# Design review: a minibinder for a viral putative 6-carboxytetrahydropterin synthase

The starting design is a helical minibinder of 90 residues, and the modelling finds no dependable placement for it on its target, a putative 6-carboxytetrahydropterin synthase of viral origin. None of these binders has been made or assayed, so structures and outcomes alike are predictions.

Target sequence: MGKHTVIRYHDFCAGHTVTGHESKCKHLHGHNYRVHFHVRVREDLVTTNLDAVGRVIDFSVVKQLLCNWLEHQWDHKFLINKDDPRLAHLLEADSGSLVICNFNPTAENMAEYLVEVVGPAALEATDVELYGVELEETRKCSVTYFK

Starting sequence: MRRRRERLGEKEIERILRQLKRRGYDEAQVRVIIRRLQSLMSLPPSIPKAYSRIVLRQVNISMSNDQLDKLIEYVKNSSEDEIMARFRRQ

Folding the sequences together gives this model.
């Protein structure tokens, strides 16, 4: 039996830097990210794949719980590893823009964080799960993370 | 006797601040994290708990639903300065 997956994308912009990198990614820079959220009914539920009106979930709920999280937490912010030696200077310059992470904010780690941390917490009260994401970092480059 | 009423969530915020201090977060870093938690309290009623869990997990701190309910109540009713004073005492 096939299984429905609903997809909604969301655009946000964020700066980041990767601690310990020797290339251009070491510098402070930013991207216009696009996240494709892949949502489906949780595997641990004994239910039909669709609700009474034929939906996995209302797309507005995906917007409210996942897209709006990005808008509030990462959009127009700068992600940085707490151990980056430049953090003290950035805190002095503009502490309000910073998202301090316990990981290097690579596209791979950001995608994994969305699926493993943000999804379960944001969707806890729903019958759906964030099954995976595709995170576009540029028009040519993206990362996927799926459970 | 002059006893201060224990505020809901005091144990939870102190646990967070202690863990952050022991893990090497300095005052400026902690202030950023606290401001992010405070910003969540203006969101619709069901959202602060889920999003607070996410913010704390970003700095590798886990809490149960009951602990988060208490923490949210504390953060809603406390100033940044009060919380930072607690951090300095850790």
């Amino acid at each position: 039996m096939g299984k429905h997956t609903v997809i909604r994308y969301h655009d946000f912009c964020a700066g980041h830097t990767v601690t310990g990198h020797e290339s251009k990614c070491k510098h402070l820079h930013g991207h216009n990210y696009r996240v494709h959220f892949h949502v489906r009914v949780r595997e641990d539920l004994v239910t039909t794949n669709l609700d009474a009106v034929g939906r996995v979930i209302d797309f507005s709920v995906v917007k409210q719980l996942l897209c709006n999280w990005l808008e509030h937490q990462w959009d127009h912010k700068f992600l940085i590893n707490k151990d980056d030696p430049r953090l003290a200077h950035l805190l002095e310059a503009d502490s309000g823009s910073l998202v301090i992470c316990n990981f290097n904010p690579t596209a791979e780690n950001m995608a994994e964080y969305l699926v493993e941390v943000v999804g379960p917490a944001a969707l806890e009260a729903t019958d759906v799960e964030l099954y995976g994401v595709e995170l576009e970092e540029t028009r040519k480059c993206s990362v996927t993370y799926f459970k | 006797m002059r006893r201060r009423r224990e505020r809901l969530g005091e144990k939870e915020i102190e646990r967070i601040l202690r863990q952050l201090k022991r893990r090497g977060y300095d005052e400026a870093q902690v202030r950023v994290i606290i401001r992010r938690l405070q910003s969540l309290m203006s969101l619709p009623p069901s959202i602060p708990k889920a999003y607070s869990r996410i913010v704390l997990r970003q700095v590798n701190i886990s809490m149960s639903n009951d602990q988060l309910d208490k923490l949210i109540e504390y953060v809603k009713n406390s100033s940044e300065d009060e919380i930072m004073a607690r951090f300095r005492r850790q």

Each round edits the best design so far, called the baseline, and is compared with it.

Round 1. The binder with I54M/N65V is predicted to underperform the baseline. Ile54 in its third helix becomes a more flexible methionine, and polar Asn65 in its fourth becomes a hydrophobic valine. Neither design docks convincingly, so contacts cannot explain the decline.

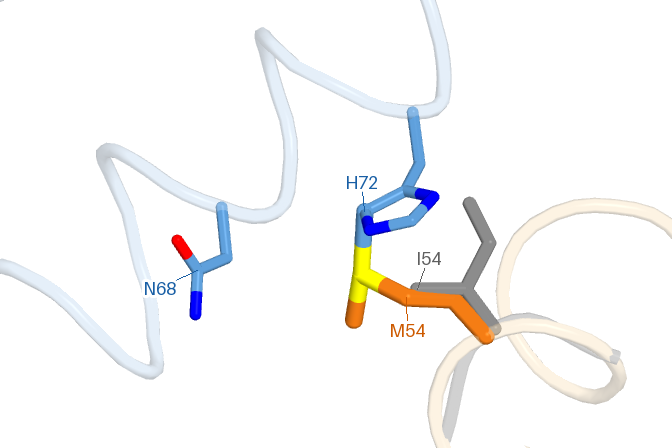
I54M with target Asn68 and His72, the old binder laid onto the new pose, showing the old side chain in gray, the new in orange and target residues in blue. Dashes in these pictures mark polar contacts in a single prediction; the description keeps to bonds found in a majority of the models.

Round 2. Carrying Q29Y/V32M/R36M, the binder is impaired in predicted binding relative to the baseline. Helix 2 becomes more hydrophobic and loses a positive charge, yet the binder still finds no settled position.

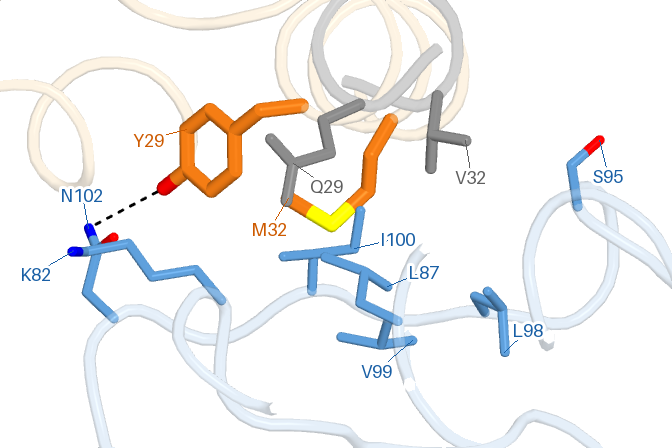
Q29Y/V32M with target residues including Lys82, Leu87, Ser95 and Ile100.

Round 3. Next to the baseline, the R53K/I54R/Q58N variant is expected to bind the target worse. Helix 3 exchanges one basic residue for another, gains a charge in place of isoleucine and has an amide side chain shortened. The placement remains too uncertain to suggest a cause.

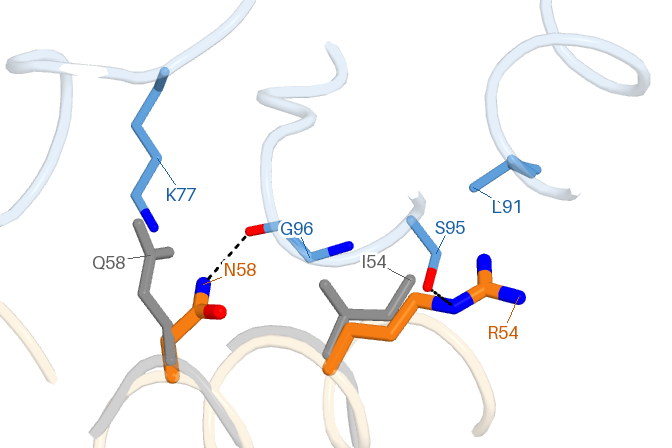
I54R/Q58N with target Lys77, Leu91, Ser95 and Gly96, the old binder laid onto the new pose.

Round 4. In the L40K/L43S variant, modelled recognition of the target is poorer than in the baseline. Two binder leucines, in helix 2 and the following loop, give way to polar residues, and again there is no reliable interface to interpret.

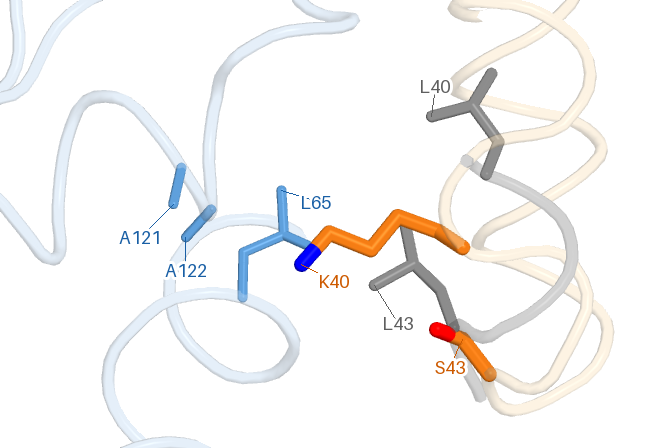
L40K/L43S with target Leu65, Ala121 and Ala122, the old binder laid onto the new pose.

Round 5. For the Q29E/V32A/I54A variant, computed binding is weaker than the baseline's. Helix 2 gains an acid, and helices 2 and 3 each have a branched side chain trimmed to alanine. Docking is still unresolved, and the starting design remains the baseline.

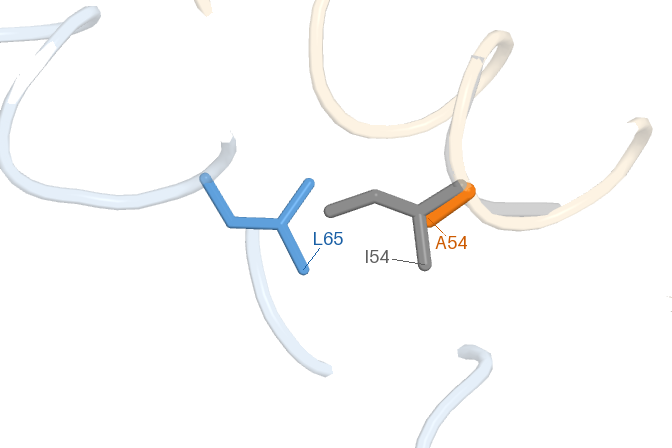
I54A with target Leu65, the old binder laid onto the new pose.

Round 6. Versus the baseline, the V55L variant is predicted to be the stronger binder. The design now takes up a defined position, although Leu55 in its helix 3 makes no persistent contact with the target. Leucine suits a helix better than valine does, so it may help indirectly by steadying the fold. V55L is carried forward.

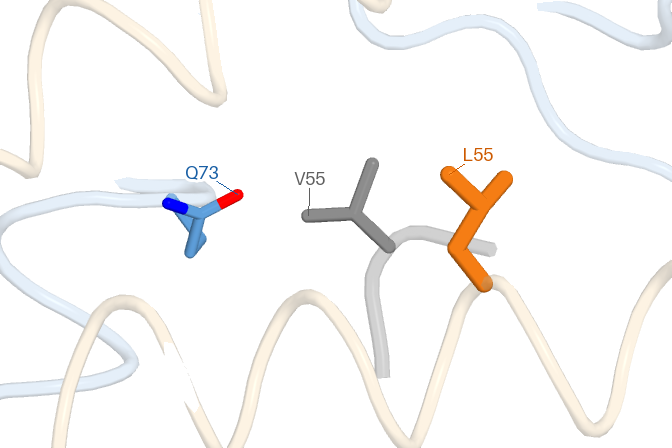
V55L with target Gln73.

Round 7. The binder with R35Q is expected to underperform the baseline. Arg35 in its helix 2 hydrogen-bonds to target Ser95, and with glutamine there the placement becomes uncertain again. The reach or charge of arginine may help hold this design in position, and Arg35 stays.

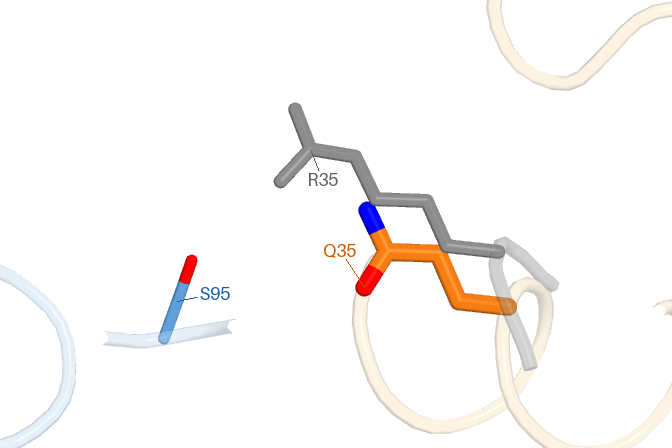
R35Q with target Ser95.

Round 8. Carrying L43E/Y51H/V59Y, the binder has weaker modelled binding than the baseline. Before the edits, its loop residue Leu43 rests against target His72, its Tyr51 in helix 3 lies on target Gln73, and its Val59 has no lasting partner. The variant has no clear docking position. Reduced hydrophobic packing is a plausible cause, but the three effects cannot be separated.

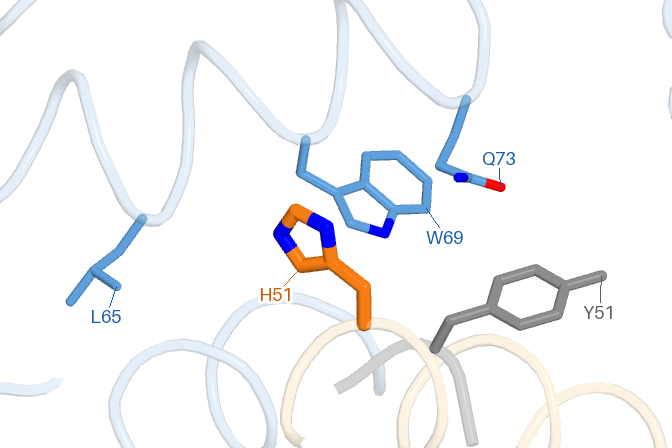
Y51H with target Leu65, Trp69 and Gln73.

Round 9. Next to the baseline, the M1Q/V32A/I54A variant is predicted to bind far worse. In the baseline, binder Val32 meets Ile100 on a target strand, while binder Ile54 sits against a hydrophobic patch of target Trp69, Val117, Val118 and Ala121. Alanine probably covers too little of these surfaces, and the defined pose is lost. Binder Met1 has no stable contact, making it a less likely cause.

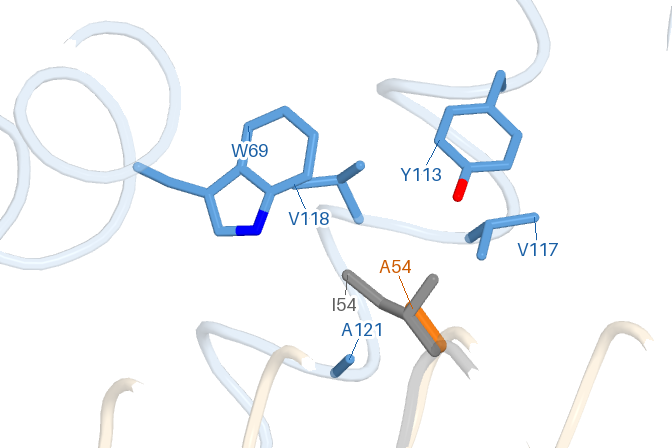
I54A with target Trp69, Tyr113, Val117, Val118 and Ala121, the variant laid onto the earlier design's pose.

Round 10. In the Y51H/Q58M variant, computed recognition of the target is about equal to that of the baseline. Binder position 51 moves its packing from target Gln73 to Trp69. Where Gln58 only grazes target Asn102, Met58 lies against it and forms a backbone hydrogen bond, but binder Ile54 loses target Val117. Gains and losses may cancel, and the baseline is unchanged.

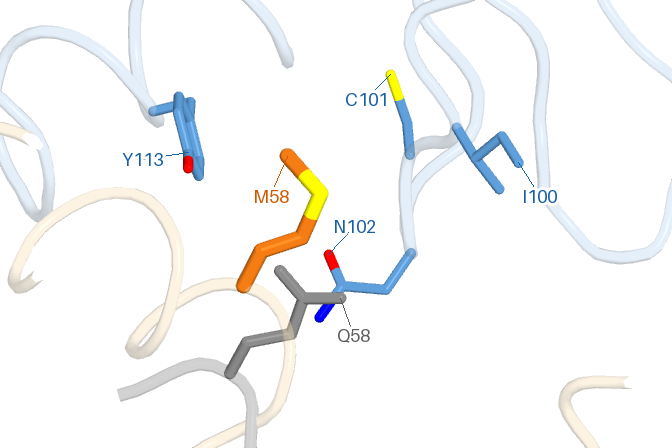
Q58M with target Ile100, Cys101, Asn102 and Tyr113.

Round 11. For the Q29E/R36Q variant, the interface is predicted to bind better than the baseline's. Binder Gln29 hydrogen-bonds to the backbone of target Lys82 and touches Leu87 and Ile100. Glu29 instead forms a salt bridge with that lysine and packs against all three, plus target Leu91. Binder Arg36 bonds to the backbone of target Gln73 and Leu98, but lies near the positive charge of target Lys77. Neutral Gln36 avoids that repulsion and still bonds to Gln73. Better charge matching along helix 2 is the likely benefit, though neither edit is isolated. Elsewhere, binder Tyr51 shifts from target Gln73 to Trp69, and binder Arg23 loses its backbone bond with target Lys82. Both edits join the baseline.

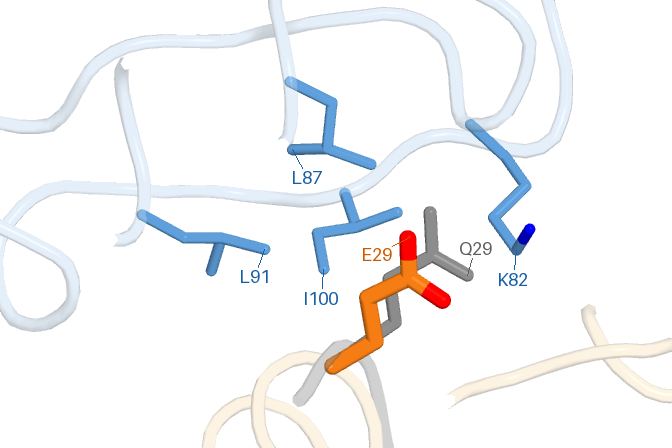
Q29E with target Lys82, Leu87, Leu91 and Ile100.

Round 12. Versus the baseline, the Y51H variant is expected to be a far weaker binder. Tyr51 now lies against target Trp69 and hydrogen-bonds to the backbone of target Leu65 and Trp69. Histidine makes neither bond and merely brushes the tryptophan, suggesting that tyrosine's length and hydroxyl matter. The milder result in round 10 may reflect compensation by Met58, or the different contacts of Tyr51 in that baseline.

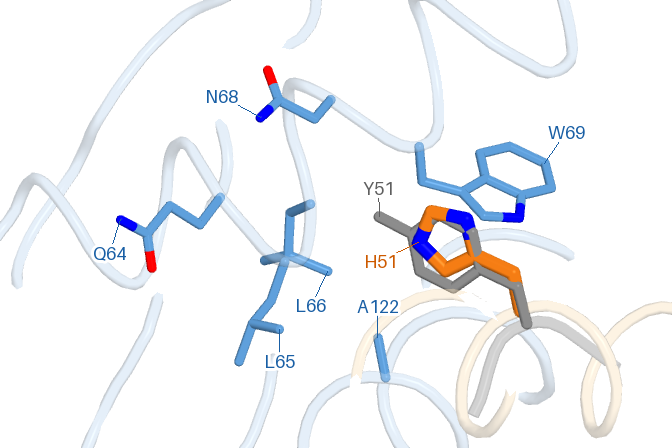
Y51H with target residues including Leu65, Asn68 and Trp69.

Round 13. The binder with R53N/I54T/Q58E falls far below the baseline in predicted binding. In the baseline's helix 3, Arg53 forms a salt bridge with target Glu124, Ile54 covers the hydrophobic patch, and Gln58 engages target Asn102. The variant cannot be placed reliably. Removing the positive charge and putting a small polar residue on the patch could both contribute, as could the new acid.

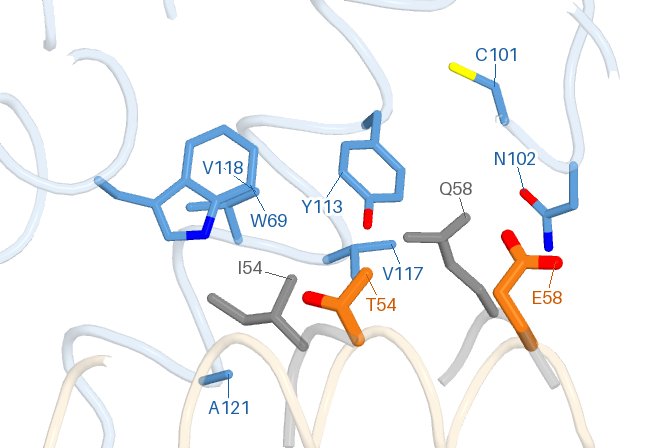
I54T/Q58E with target residues including Trp69, Asn102 and Val118, the variant laid onto the earlier design's pose.

Round 14. Carrying Q36R/V59Y, the binder is impaired in computed binding relative to the baseline. Arg36 engages target Gln73 more extensively than glutamine does, but returns a positive charge beside target Lys77. Tyr59 only skims target Ile100, and binder Gln58 loses its packing against target Asn102. Repulsion would fit round 11, although the paired edit leaves this unproven.

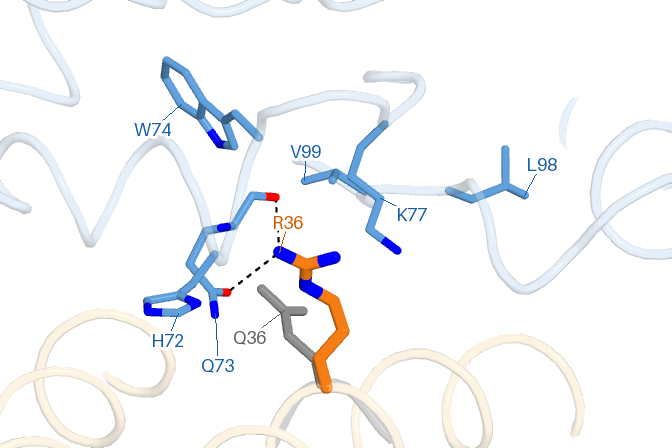
Q36R with target residues including Gln73, Lys77 and Leu98.

Round 15. Next to the baseline, the E29F/I47V/R53L variant is modelled as binding far worse. Hydrophobic residues replace the binder's salt-bridge partners for target Lys82 and Glu124, and no convincing pose remains. Binder Ile47 in helix 3 has only glancing contact with target Gln64 and Leu65, so the lost charge pairs seem the likelier explanation.

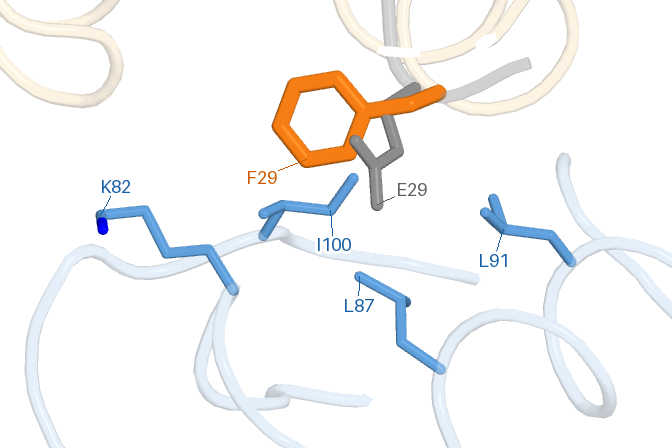
E29F with target Lys82, Leu87, Leu91 and Ile100.

Round 16. In the Q36L/L43N variant, predicted recognition of the target is far poorer than in the baseline. Leucine cannot reproduce glutamine's side-chain hydrogen bonding to target Gln73, and asparagine offers target His72 less nonpolar surface than Leu43 does. Either change could explain why the docking becomes uncertain.

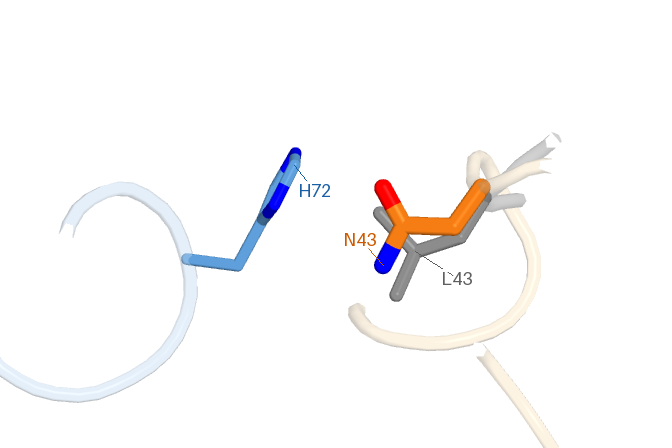
L43N with target His72.

Round 17. For the Q58M/V59Y/D69E variant, the interface is predicted to bind far better than the baseline's. Met58 keeps the backbone bond with target Asn102 and extends its packing to target Cys101, Phe103 and Tyr113, surroundings that suit a flexible hydrophobic side chain. Unlike Val59, Tyr59 reaches the target, hydrogen-bonding to the backbone of Ile100. Binder position 69, in helix 4, has no regular contact before or after. Binder Ile54 gains a backbone bond with target Tyr113, while target Ser95 trades its bond to binder Arg35 for packing against Val32. Q58M and V59Y each appear earlier in variants that bring no gain, so they may cooperate here, but no single edit can be credited. All three are carried forward.

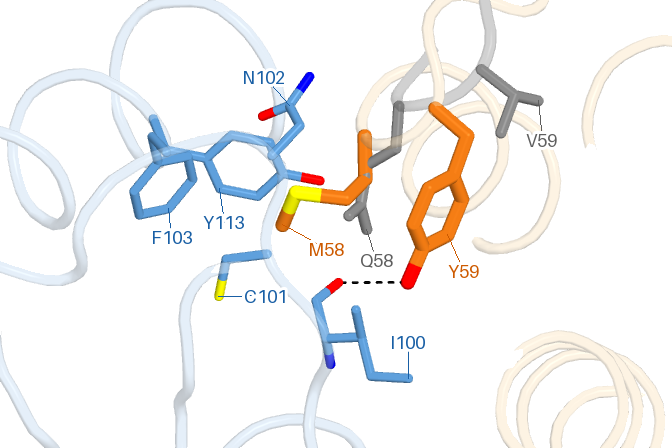
Q58M/V59Y with target Ile100, Cys101, Asn102, Phe103 and Tyr113.

Round 18. Versus the baseline, the I54A/M58E/N60G variant is expected to be much the weaker binder. Ile54 packs against target Trp69, Tyr113, Val118 and Ala121, whereas Ala54 just reaches target Val117. Glu58 hydrogen-bonds to target Asn102 but lacks methionine's packing, and Gly60 gives up the binder loop's faint contact with that residue. The binder shifts on the target, plausibly because helix 3 has lost much of its hydrophobic grip. The edits are dropped.

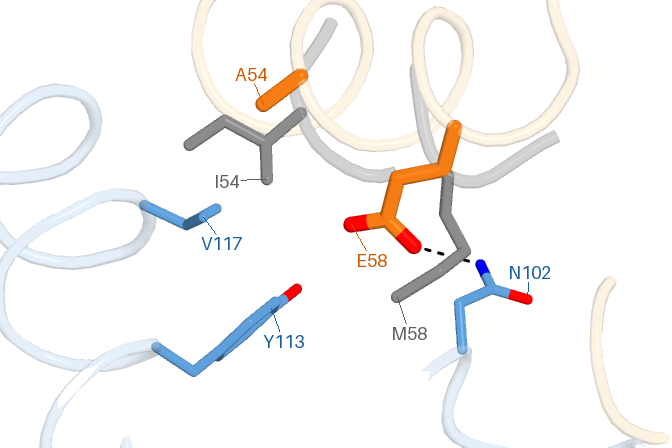
I54A/M58E with target Asn102, Tyr113 and Val117, the old binder laid onto the new pose.

The best design overall is that of round 17, carrying Q29E/R36Q/V55L/Q58M/V59Y/D69E. It is predicted to bind far better than the start, with a confidently modelled interface.

Final sequence: MRRRRERLGEKEIERILRQLKRRGYDEAEVRVIIRQLQSLMSLPPSIPKAYSRILLRMYNISMSNDQLEKLIEYVKNSSEDEIMARFRRQ

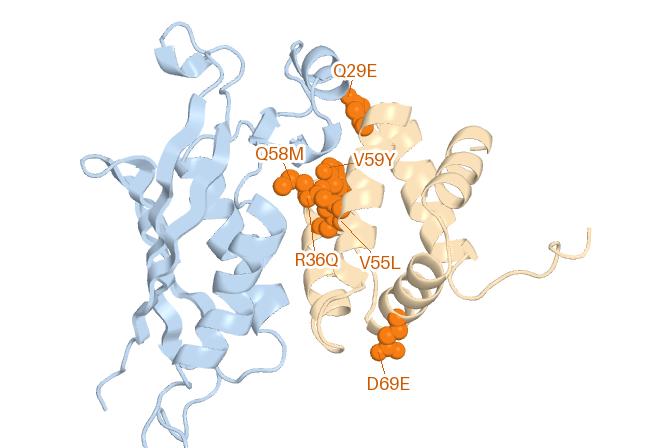
The whole final complex, with the target in pale blue, the binder in pale orange and the side chains that differ from the start as orange spheres.

The predictions favor a binder whose helix 3 supplies substantial hydrophobic and aromatic side chains. Ile54 covers target Trp69, Tyr113, Val118 and Ala121, and Met58 lies against target Cys101, Asn102, Phe103 and Tyr113. Binder tyrosines at 51 and 59 hydrogen-bond to the target backbone, with Tyr51 supported by an isolated edit. On the same helix, Arg53 pairs with target Glu124, Arg57 rests on target Val117, and Leu55 appears to help indirectly.

On helix 2, they favor an acid at 29 for target Lys82, a compact hydrophobic residue at 32 for target Ser95 and Ile100, and a neutral hydrogen-bonding residue at 36 for target Gln73. In the binder's loops, Tyr25 and Leu43 add packing against target Lys82 and His72, respectively.

The predictions argue against shrinking or polarizing binder position 54, histidine at 51, an acid at 58, a polar residue at 43, and hydrophobic replacements at 29, 36 or 53. They also disfavor a positive charge beside target Lys77. Most of these preferences rest on combined edits, so they are firmer as a pattern than at any one position.